Nanobody variants against a STAS/SEC14 domain-containing protein

A tryptophan on a strand, next to a phenylalanine and a neighbouring helix, marked the binding site on this STAS/SEC14 domain-containing protein from Flavobacteriales. All structures and binding outcomes described here were computational estimates, and none was measured.

Target sequence: MKYKFYKDIIETTGTIILGVMPEEEKINVLFRFGDSGWTPQKIQTLIEGVEHSKNKESDVSFDWQNEDVFFRSNKYGVFFVDLMKQRAGEKSKKQDLDLNHDEFIKFLQDFKKFVEENS

Starting nanobody: EVQLVESGGGLVQAGGSLRLSCAASGFPVRLYLLGWYRQAPGKQRVVVASIDLFGDTNYPDSVKGRFTISRDNAKNTVYLQMNSLKPEDTAVYYCAKINPRDGSVDHWGQGTQVTVSS

Computed backbone of the complex, before any changes:
């Protein structure tokens, strides 16, 4: 996957946004990870949830969302829904992106490193 | 298999305190959105506390400042500390694993009765 990270500062409030700029159309939903309040520990918690969901003996998924993106991670992989597209009235598929666990964990590790360096 | 088992309910005088416990199995409580709900006689089941995977908590105004949700990850247990109890807090209390996408409950506990006498 090709992506970059960005830091933005909302001048009127001083709010820091840390986010993802996808460089491939198929992963555009990852743009929705841009948010205020990211910490390395929050990202590490997501990594741990995805790792836990690899358990082939469990049907329990690890689910997470912010306002704009939802993902479900289970023994089959990681499945994303673009919630902003749904609110805009686009007929969505059941998911907007599928990743294997290791692809998404690598992304989360890269994002965690970026957040560590820019927090 | 997901299981949630509540305990700690009972009879308490108004102004008193109780601590409810919810022992979870089949998933680590640290990674999920969990909550306490209550159902008074003749009423709908309503949320009274929630805690998410980041440790952020939420409470309705009716219990804010009196009720505290917490968890012990080593024991895989969620707690509800209830202080300054009132007769209107009388209800069956349920532990729940909550789906963050739509707020529906994936799994309920069996419930534990709390009765607050005046």
């Amino acid at each position: 996957m090709k992506y970059k990270f960005y830091k933005d500062i909302i001048e009127t409030t001083g709010t820091i946004i840390l986010g993802v700029m996808p460089e491939e159309e198929k992963i555009n939903v990852l743009f929705r990870f841009g948010d205020s309040g990211w910490t390395p520990q929050k990202i590490q918690t997501l990594i741990e949830g995805v790792e836990h969901s690899k358990n082939k003996e469990s049907d329990v998924s690890f689910d997470w969302q912010n306002e704009d993106v939802f993902f479900r991670s289970n023994k089959y992989g990681v499945f994303f829904v673009d919630l902003m597209k749904q609110r805009a009235g686009e007929k969505s598929k059941k998911q907007d992106l599928d990743l294997n666990h290791d692809e998404f964990i690598k992304f989360l590790q890269d994002f965690k490193k970026f957040v560590e360096e820019n927090s | 298999e997901v299981q949630l088992v509540e305990s700690g309910g009972g009879l308490v005088q108004a102004g008193g305190s109780l601590r409810l416990s919810c022992a979870a199995s089949g998933f680590p409580v640290r990674l999920y959105l969990l909550g306490w709900y209550r159902q008074a006689p003749g009423k709908q089941r309503v949320v009274v506390a929630s805690i998410d995977l980041f440790g952020d908590t939420n409470y309705p105004d009716s219990v804010k400042g009196r009720f505290t949700i917490s968890r012990d990850n080593a024991k895989n247990t969620v707690y509800l500390q209830m202080n300054s109890l009132k007769p209107e807090d009388t209800a069956v209390y349920y532990c729940a694993k909550i789906n963050p996408r739509d707020g529906s409950v994936d799994h309920w506990g069996q419930g534990t009765q709390v009765t607050v006498s005046s």

Numbering runs sequentially along each chain, without an antibody scheme. At the start, the nanobody's CDR1 and CDR2 spanned the target helix from K42 to H52 and the strand bearing F62 and W64, while CDR3 met target D63, Q65 and F70. Each step was compared with the template, the best design up to that point.

The first substitution was P to V at position 100 in CDR3, where proline rested against target D63. The modelled interface improved, and valine entered the template. It kept the D63 contact and also reached target W64, so extra nonpolar packing or a less constrained backbone may have helped.

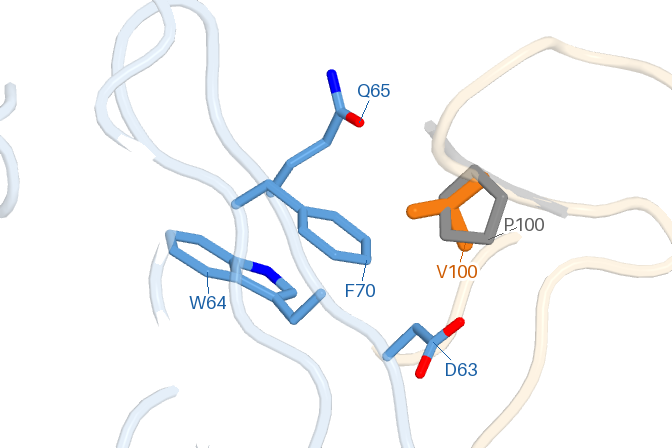
P to V at position 100, with the old side chain gray, the new one orange, and target D63, W64, Q65 and F70 blue. The close-ups each come from a single predicted structure, whose polar contacts are dashed; some don't hold up in repeat predictions, and the text doesn't count them.

Next came P to R at position 28 in CDR1, replacing a proline that lay against target H52. The calculation strongly disfavored it, and proline stayed. Arginine still met H52, but a flexible, charged chain was probably a poor replacement for a compact ring that restrained the loop.

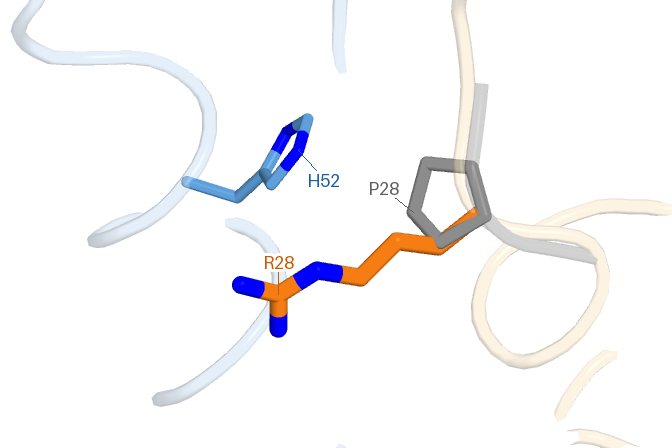
P to R at position 28, beside target H52.

The same proline beside target H52 was then changed, P to L at position 28. This was computed to be unfavorable and was dropped. Leucine also retained the contact, suggesting that proline contributed shape or rigidity beyond its nonpolar surface.

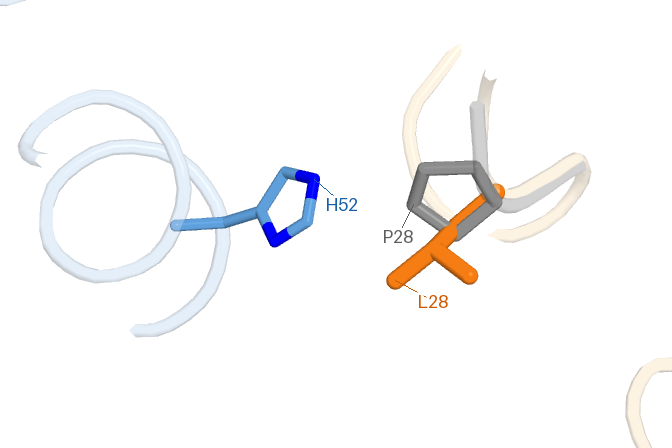
P to L at position 28, with target H52.

In CDR3, R to Y at position 101 replaced an arginine that leaned on target F70. The prediction was essentially unchanged, so the template kept arginine. Tyrosine lay against F70 too, apparently gaining nothing from its aromatic ring.

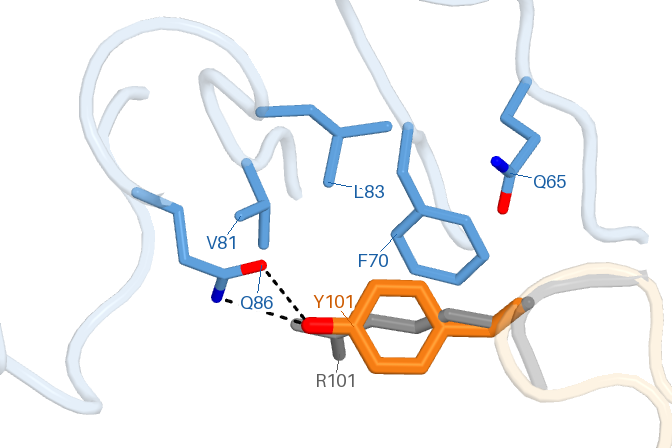
R to Y at position 101, near target Q65, F70 and L83.

The substitution L to Y at position 31 altered a CDR1 leucine nestled against target G49, H52 and F62. It was predicted to destabilize the complex severely and was discarded. No reliable binding arrangement emerged. Glycine leaves a shallow hollow on a helix, and the one at G49 may have been too small for tyrosine.

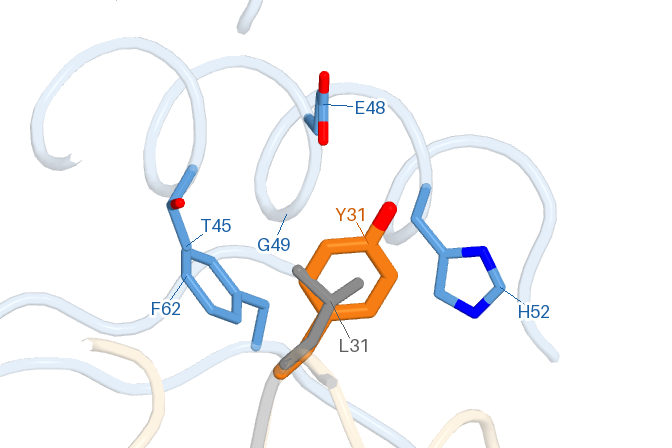
L to Y at position 31, among target G49, H52 and F62.

One residue earlier, R to H at position 30 replaced an arginine that formed a salt bridge with target E48. The calculation favored histidine, which was carried forward. It both hydrogen-bonded to E48 and packed against it, a close polar fit that plausibly outweighed a charge pair made by a mobile side chain.

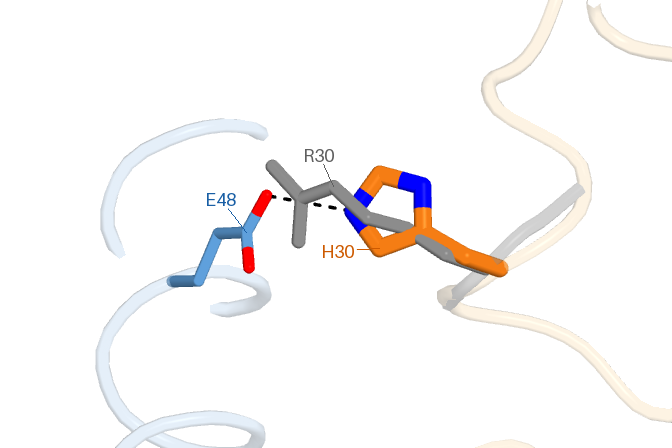
R to H at position 30, beside target E48.

In CDR2, L to S at position 53 changed a leucine touching target T45, F62 and W64. The modelled interface deteriorated sharply, and leucine was retained. Serine only grazed T45 and W64. Binder F54 picked up target W38, but binder H30 lost its packing on target E48. Small, polar serine probably left the nonpolar space between helix and strand unfilled.

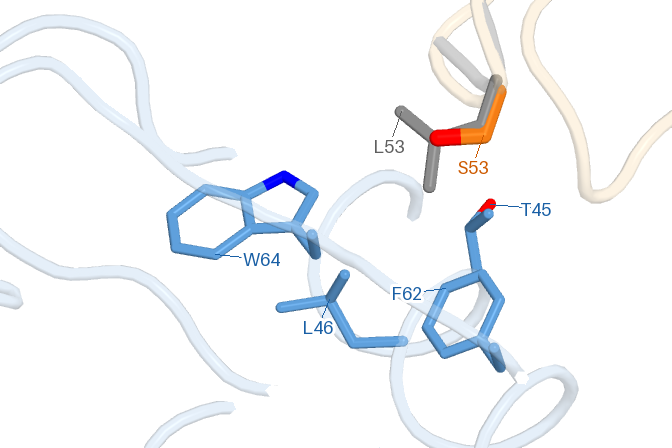
L to S at position 53, with target T45, L46, F62 and W64.

The following step, H to F at position 30, replaced the histidine that hydrogen-bonded to and rested on target E48. It was computed to be highly unfavorable, so histidine remained. Phenylalanine scarcely reached E48, and binder Y32 lost its packing against target S61. Unlike histidine or arginine, its side chain could offer the carboxylate no hydrogen bond, a likely reason for the loss.

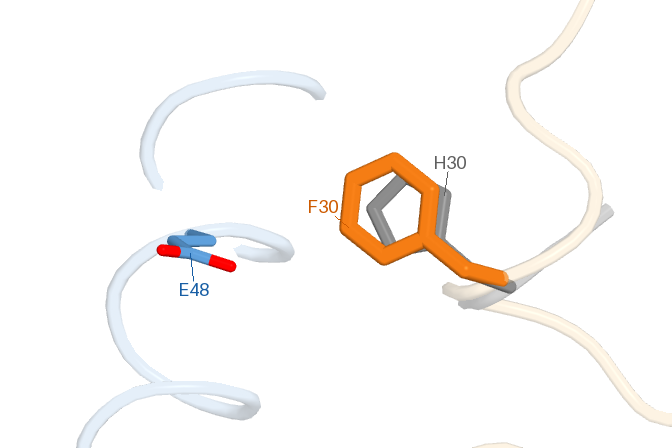
H to F at position 30, next to target E48.

R to E at position 101 reversed the charge of the binder residue lying on target F70. The calculation was indifferent, and arginine stayed. Glutamate maintained that contact and formed a salt bridge with target R72, while binder Y32 lost contact with target F62. That loss, or the cost of stripping water from the charges, may have offset the new bridge.

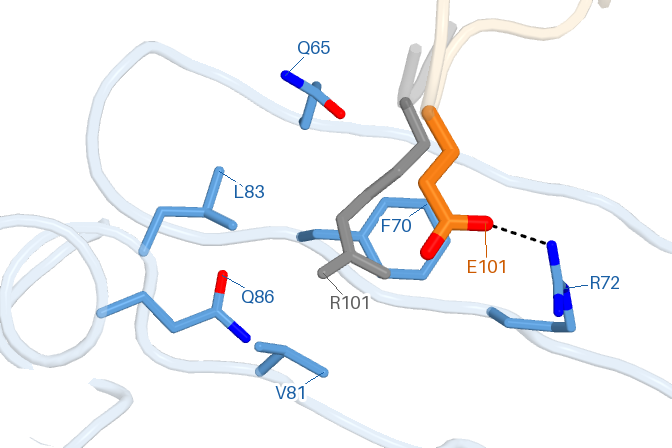
R to E at position 101, near target Q65, F70 and R72.

Two substitutions came together: L to M at position 34 in CDR1, which had no persistent target contact, and V to P at position 100, where valine touched target D63 and W64. The pair was predicted to destabilize the complex and was not kept. Methionine made no lasting contact either, and proline met only D63. This agreed with the earlier preference for valine, although methionine's effect was not isolated.

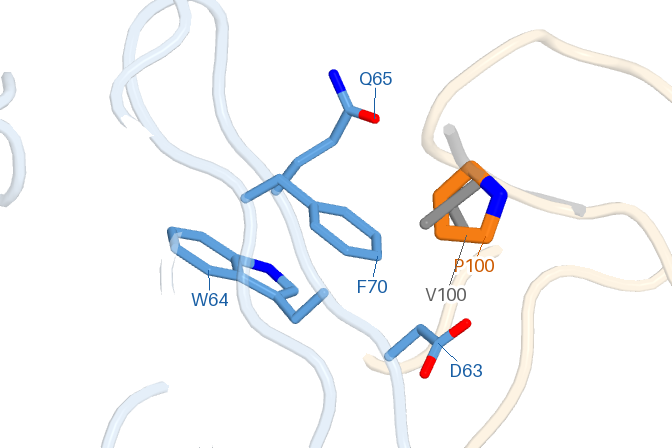
V to P at position 100, with target D63, W64, Q65 and F70.

L to Y at position 31 recurred, now on the template carrying H30, where leucine contacted target E48, G49, H52 and F62. The calculation again disfavored it heavily, leaving leucine in place. The nanobody could not be placed reliably, so the neighbouring histidine had apparently made no room for tyrosine.

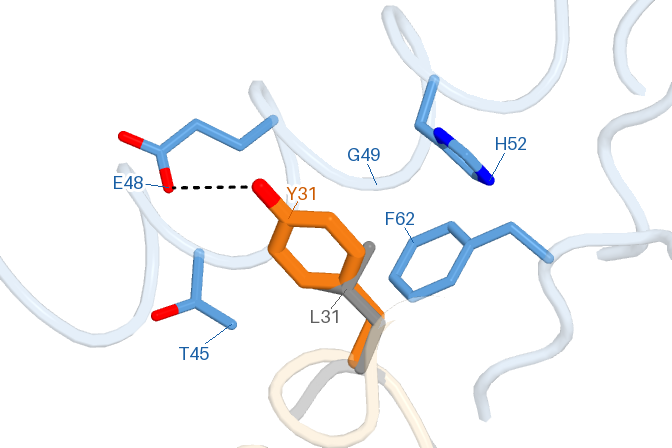
L to Y at position 31, among target E48, G49, H52 and F62.

L to V at position 31 put a shorter side chain against the same target residues. This was computed to be very unfavorable, and the template stood. Valine kept target E48, G49 and F62 but missed H52, and binder H30 no longer packed against E48. Nonpolar character seemed insufficient without leucine's reach.

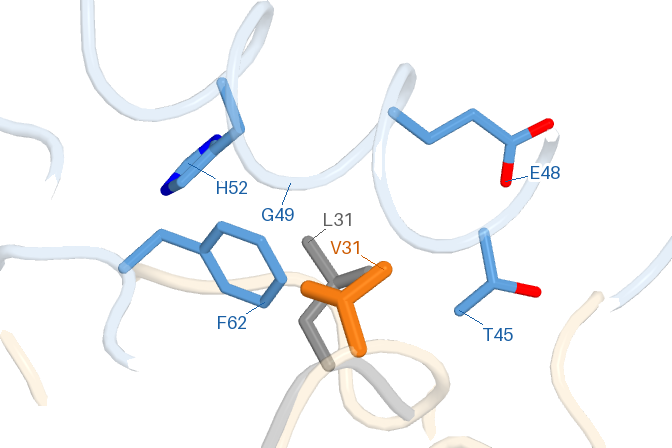
L to V at position 31, with target E48, G49, H52 and F62.

P to N at position 28 exchanged the proline on target H52 for a small amide. The modelled interface deteriorated, so proline was kept. Asparagine only brushed H52, and binder Y32 lost its packing on target S61, consistent with proline helping to hold CDR1 in shape.

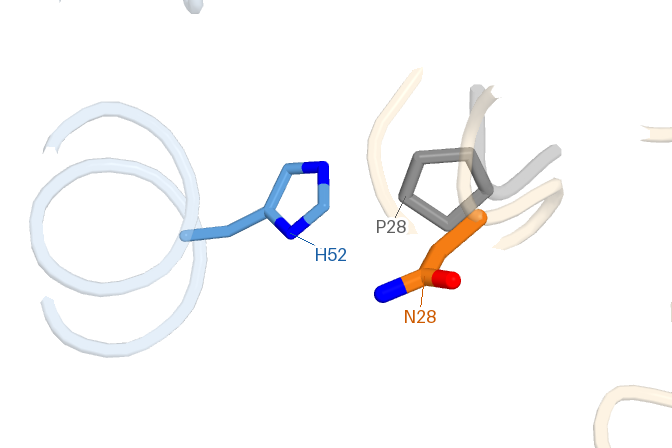
P to N at position 28, beside target H52.

Another step combined Y to H at position 32 in CDR1 with R to Q at position 101. Tyrosine had covered target V60, S61 and F62 and hydrogen-bonded to the S61 backbone, while arginine lay on target F70. The pair was predicted to stabilize the complex, and both joined the template. Glutamine preserved the F70 contact, but histidine merely skimmed V60 and S61. The contacts did not explain the gain, and neither substitution could be credited alone.

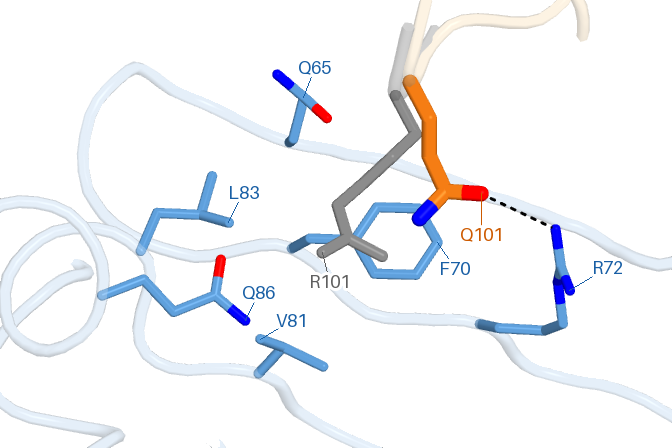
R to Q at position 101, near target Q65, F70 and R72.

L to K at position 31 introduced a charge where leucine met target E48, G49, H52 and F62. It was strongly disfavored by the calculation and set aside. No dependable arrangement of the complex was found. Despite the nearby E48, partly burying lysine's charge was probably too costly.

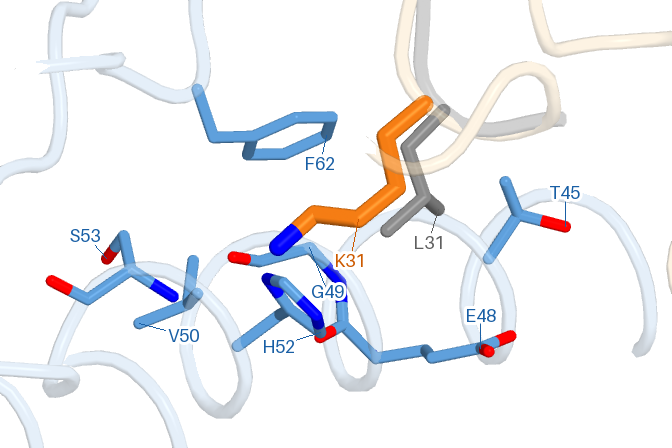
L to K at position 31, overlaid on the template's pose with target E48, G49, H52 and F62.

V to Y at position 100 replaced a valine that, in this template, only lightly touched target D63, W64 and Q65. The change was computed to be unfavorable, and valine remained. Tyrosine settled against Q65 alone, perhaps because its ring was too bulky to sit by D63 and W64.

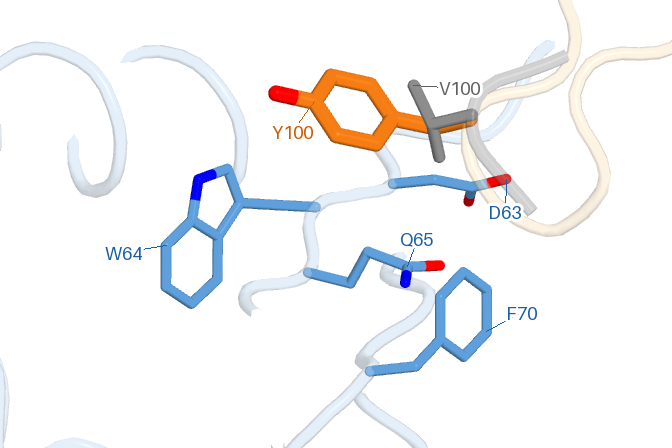
V to Y at position 100, with target D63, W64, Q65 and F70.

V to P at position 100 was then made by itself, replacing the same loosely contacting valine. The modelled interface deteriorated greatly, and the substitution was dropped. Proline pressed against target D63, so contacts alone did not account for the size of the loss. Its ring may have forced an unsuitable shape on CDR3.

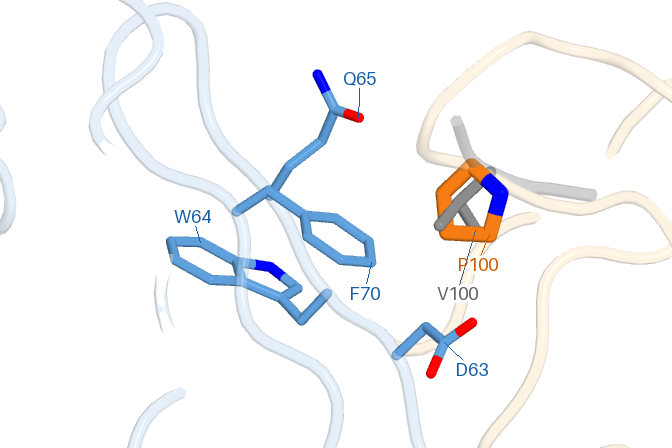
V to P at position 100, beside target D63, W64, Q65 and F70.

H to Y at position 32 was paired with G to L at position 103 in CDR3. Histidine had grazed target V60 and S61, and glycine had no persistent target contact. The calculation disfavored the pair, and neither was kept. Tyrosine regained its packing on V60 and its hydrogen bond to the S61 backbone, while leucine found no steady partner. Losing glycine's flexibility may have strained the loop, but the two effects could not be separated.

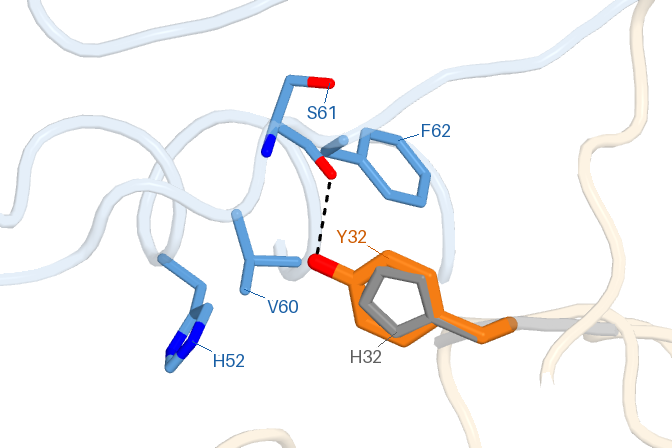
H to Y at position 32, with target H52, V60, S61 and F62.

The best design overall differed from the start by carrying H30, H32, V100 and Q101. The calculation favored it over the starting nanobody by a wide margin, and its interface was predicted with confidence.

Final nanobody: EVQLVESGGGLVQAGGSLRLSCAASGFPVHLHLLGWYRQAPGKQRVVVASIDLFGDTNYPDSVKGRFTISRDNAKNTVYLQMNSLKPEDTAVYYCAKINVQDGSVDHWGQGTQVTVSS

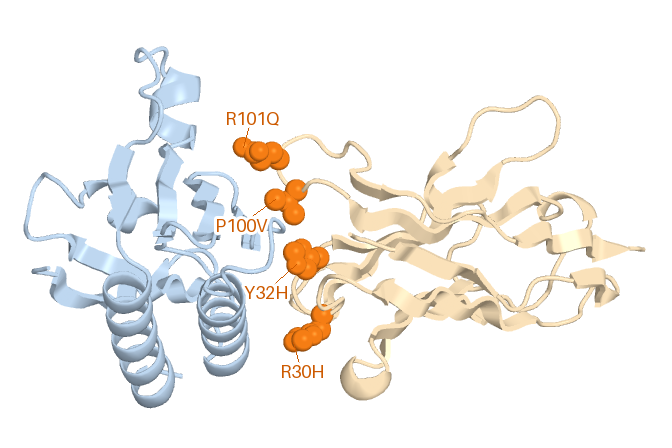
The final complex, with the target pale blue, the nanobody pale orange and the side chains that differ from the start as orange spheres.

The predictions favored a closely fitted nonpolar core spanning the target's helix and strand. Binder L31 sat over target E48, G49, H52 and F62, and binder L53 linked target T45 to F62 and W64. Binder F54 covered target K42, T45, L46 and W64, though it was never varied. Around this core, the preferred binder residues were a rigid proline at position 28 against target H52, a compact hydrogen-bonding histidine at position 30 against target E48, and valine at position 100. Position 101 accepted varied side chains against target F70, and binder H32 and Q101 were favored as a pair.

The largest predicted penalties came from a bulkier, shorter or charged residue at binder position 31, serine at 53, phenylalanine at 30, arginine at 28 and, in the final template, proline at 100. Leucine or asparagine at 28 and tyrosine at 100 were also disfavored. Overall, the predictions favored side-chain fit at this site over salt bridges or added aromatic bulk.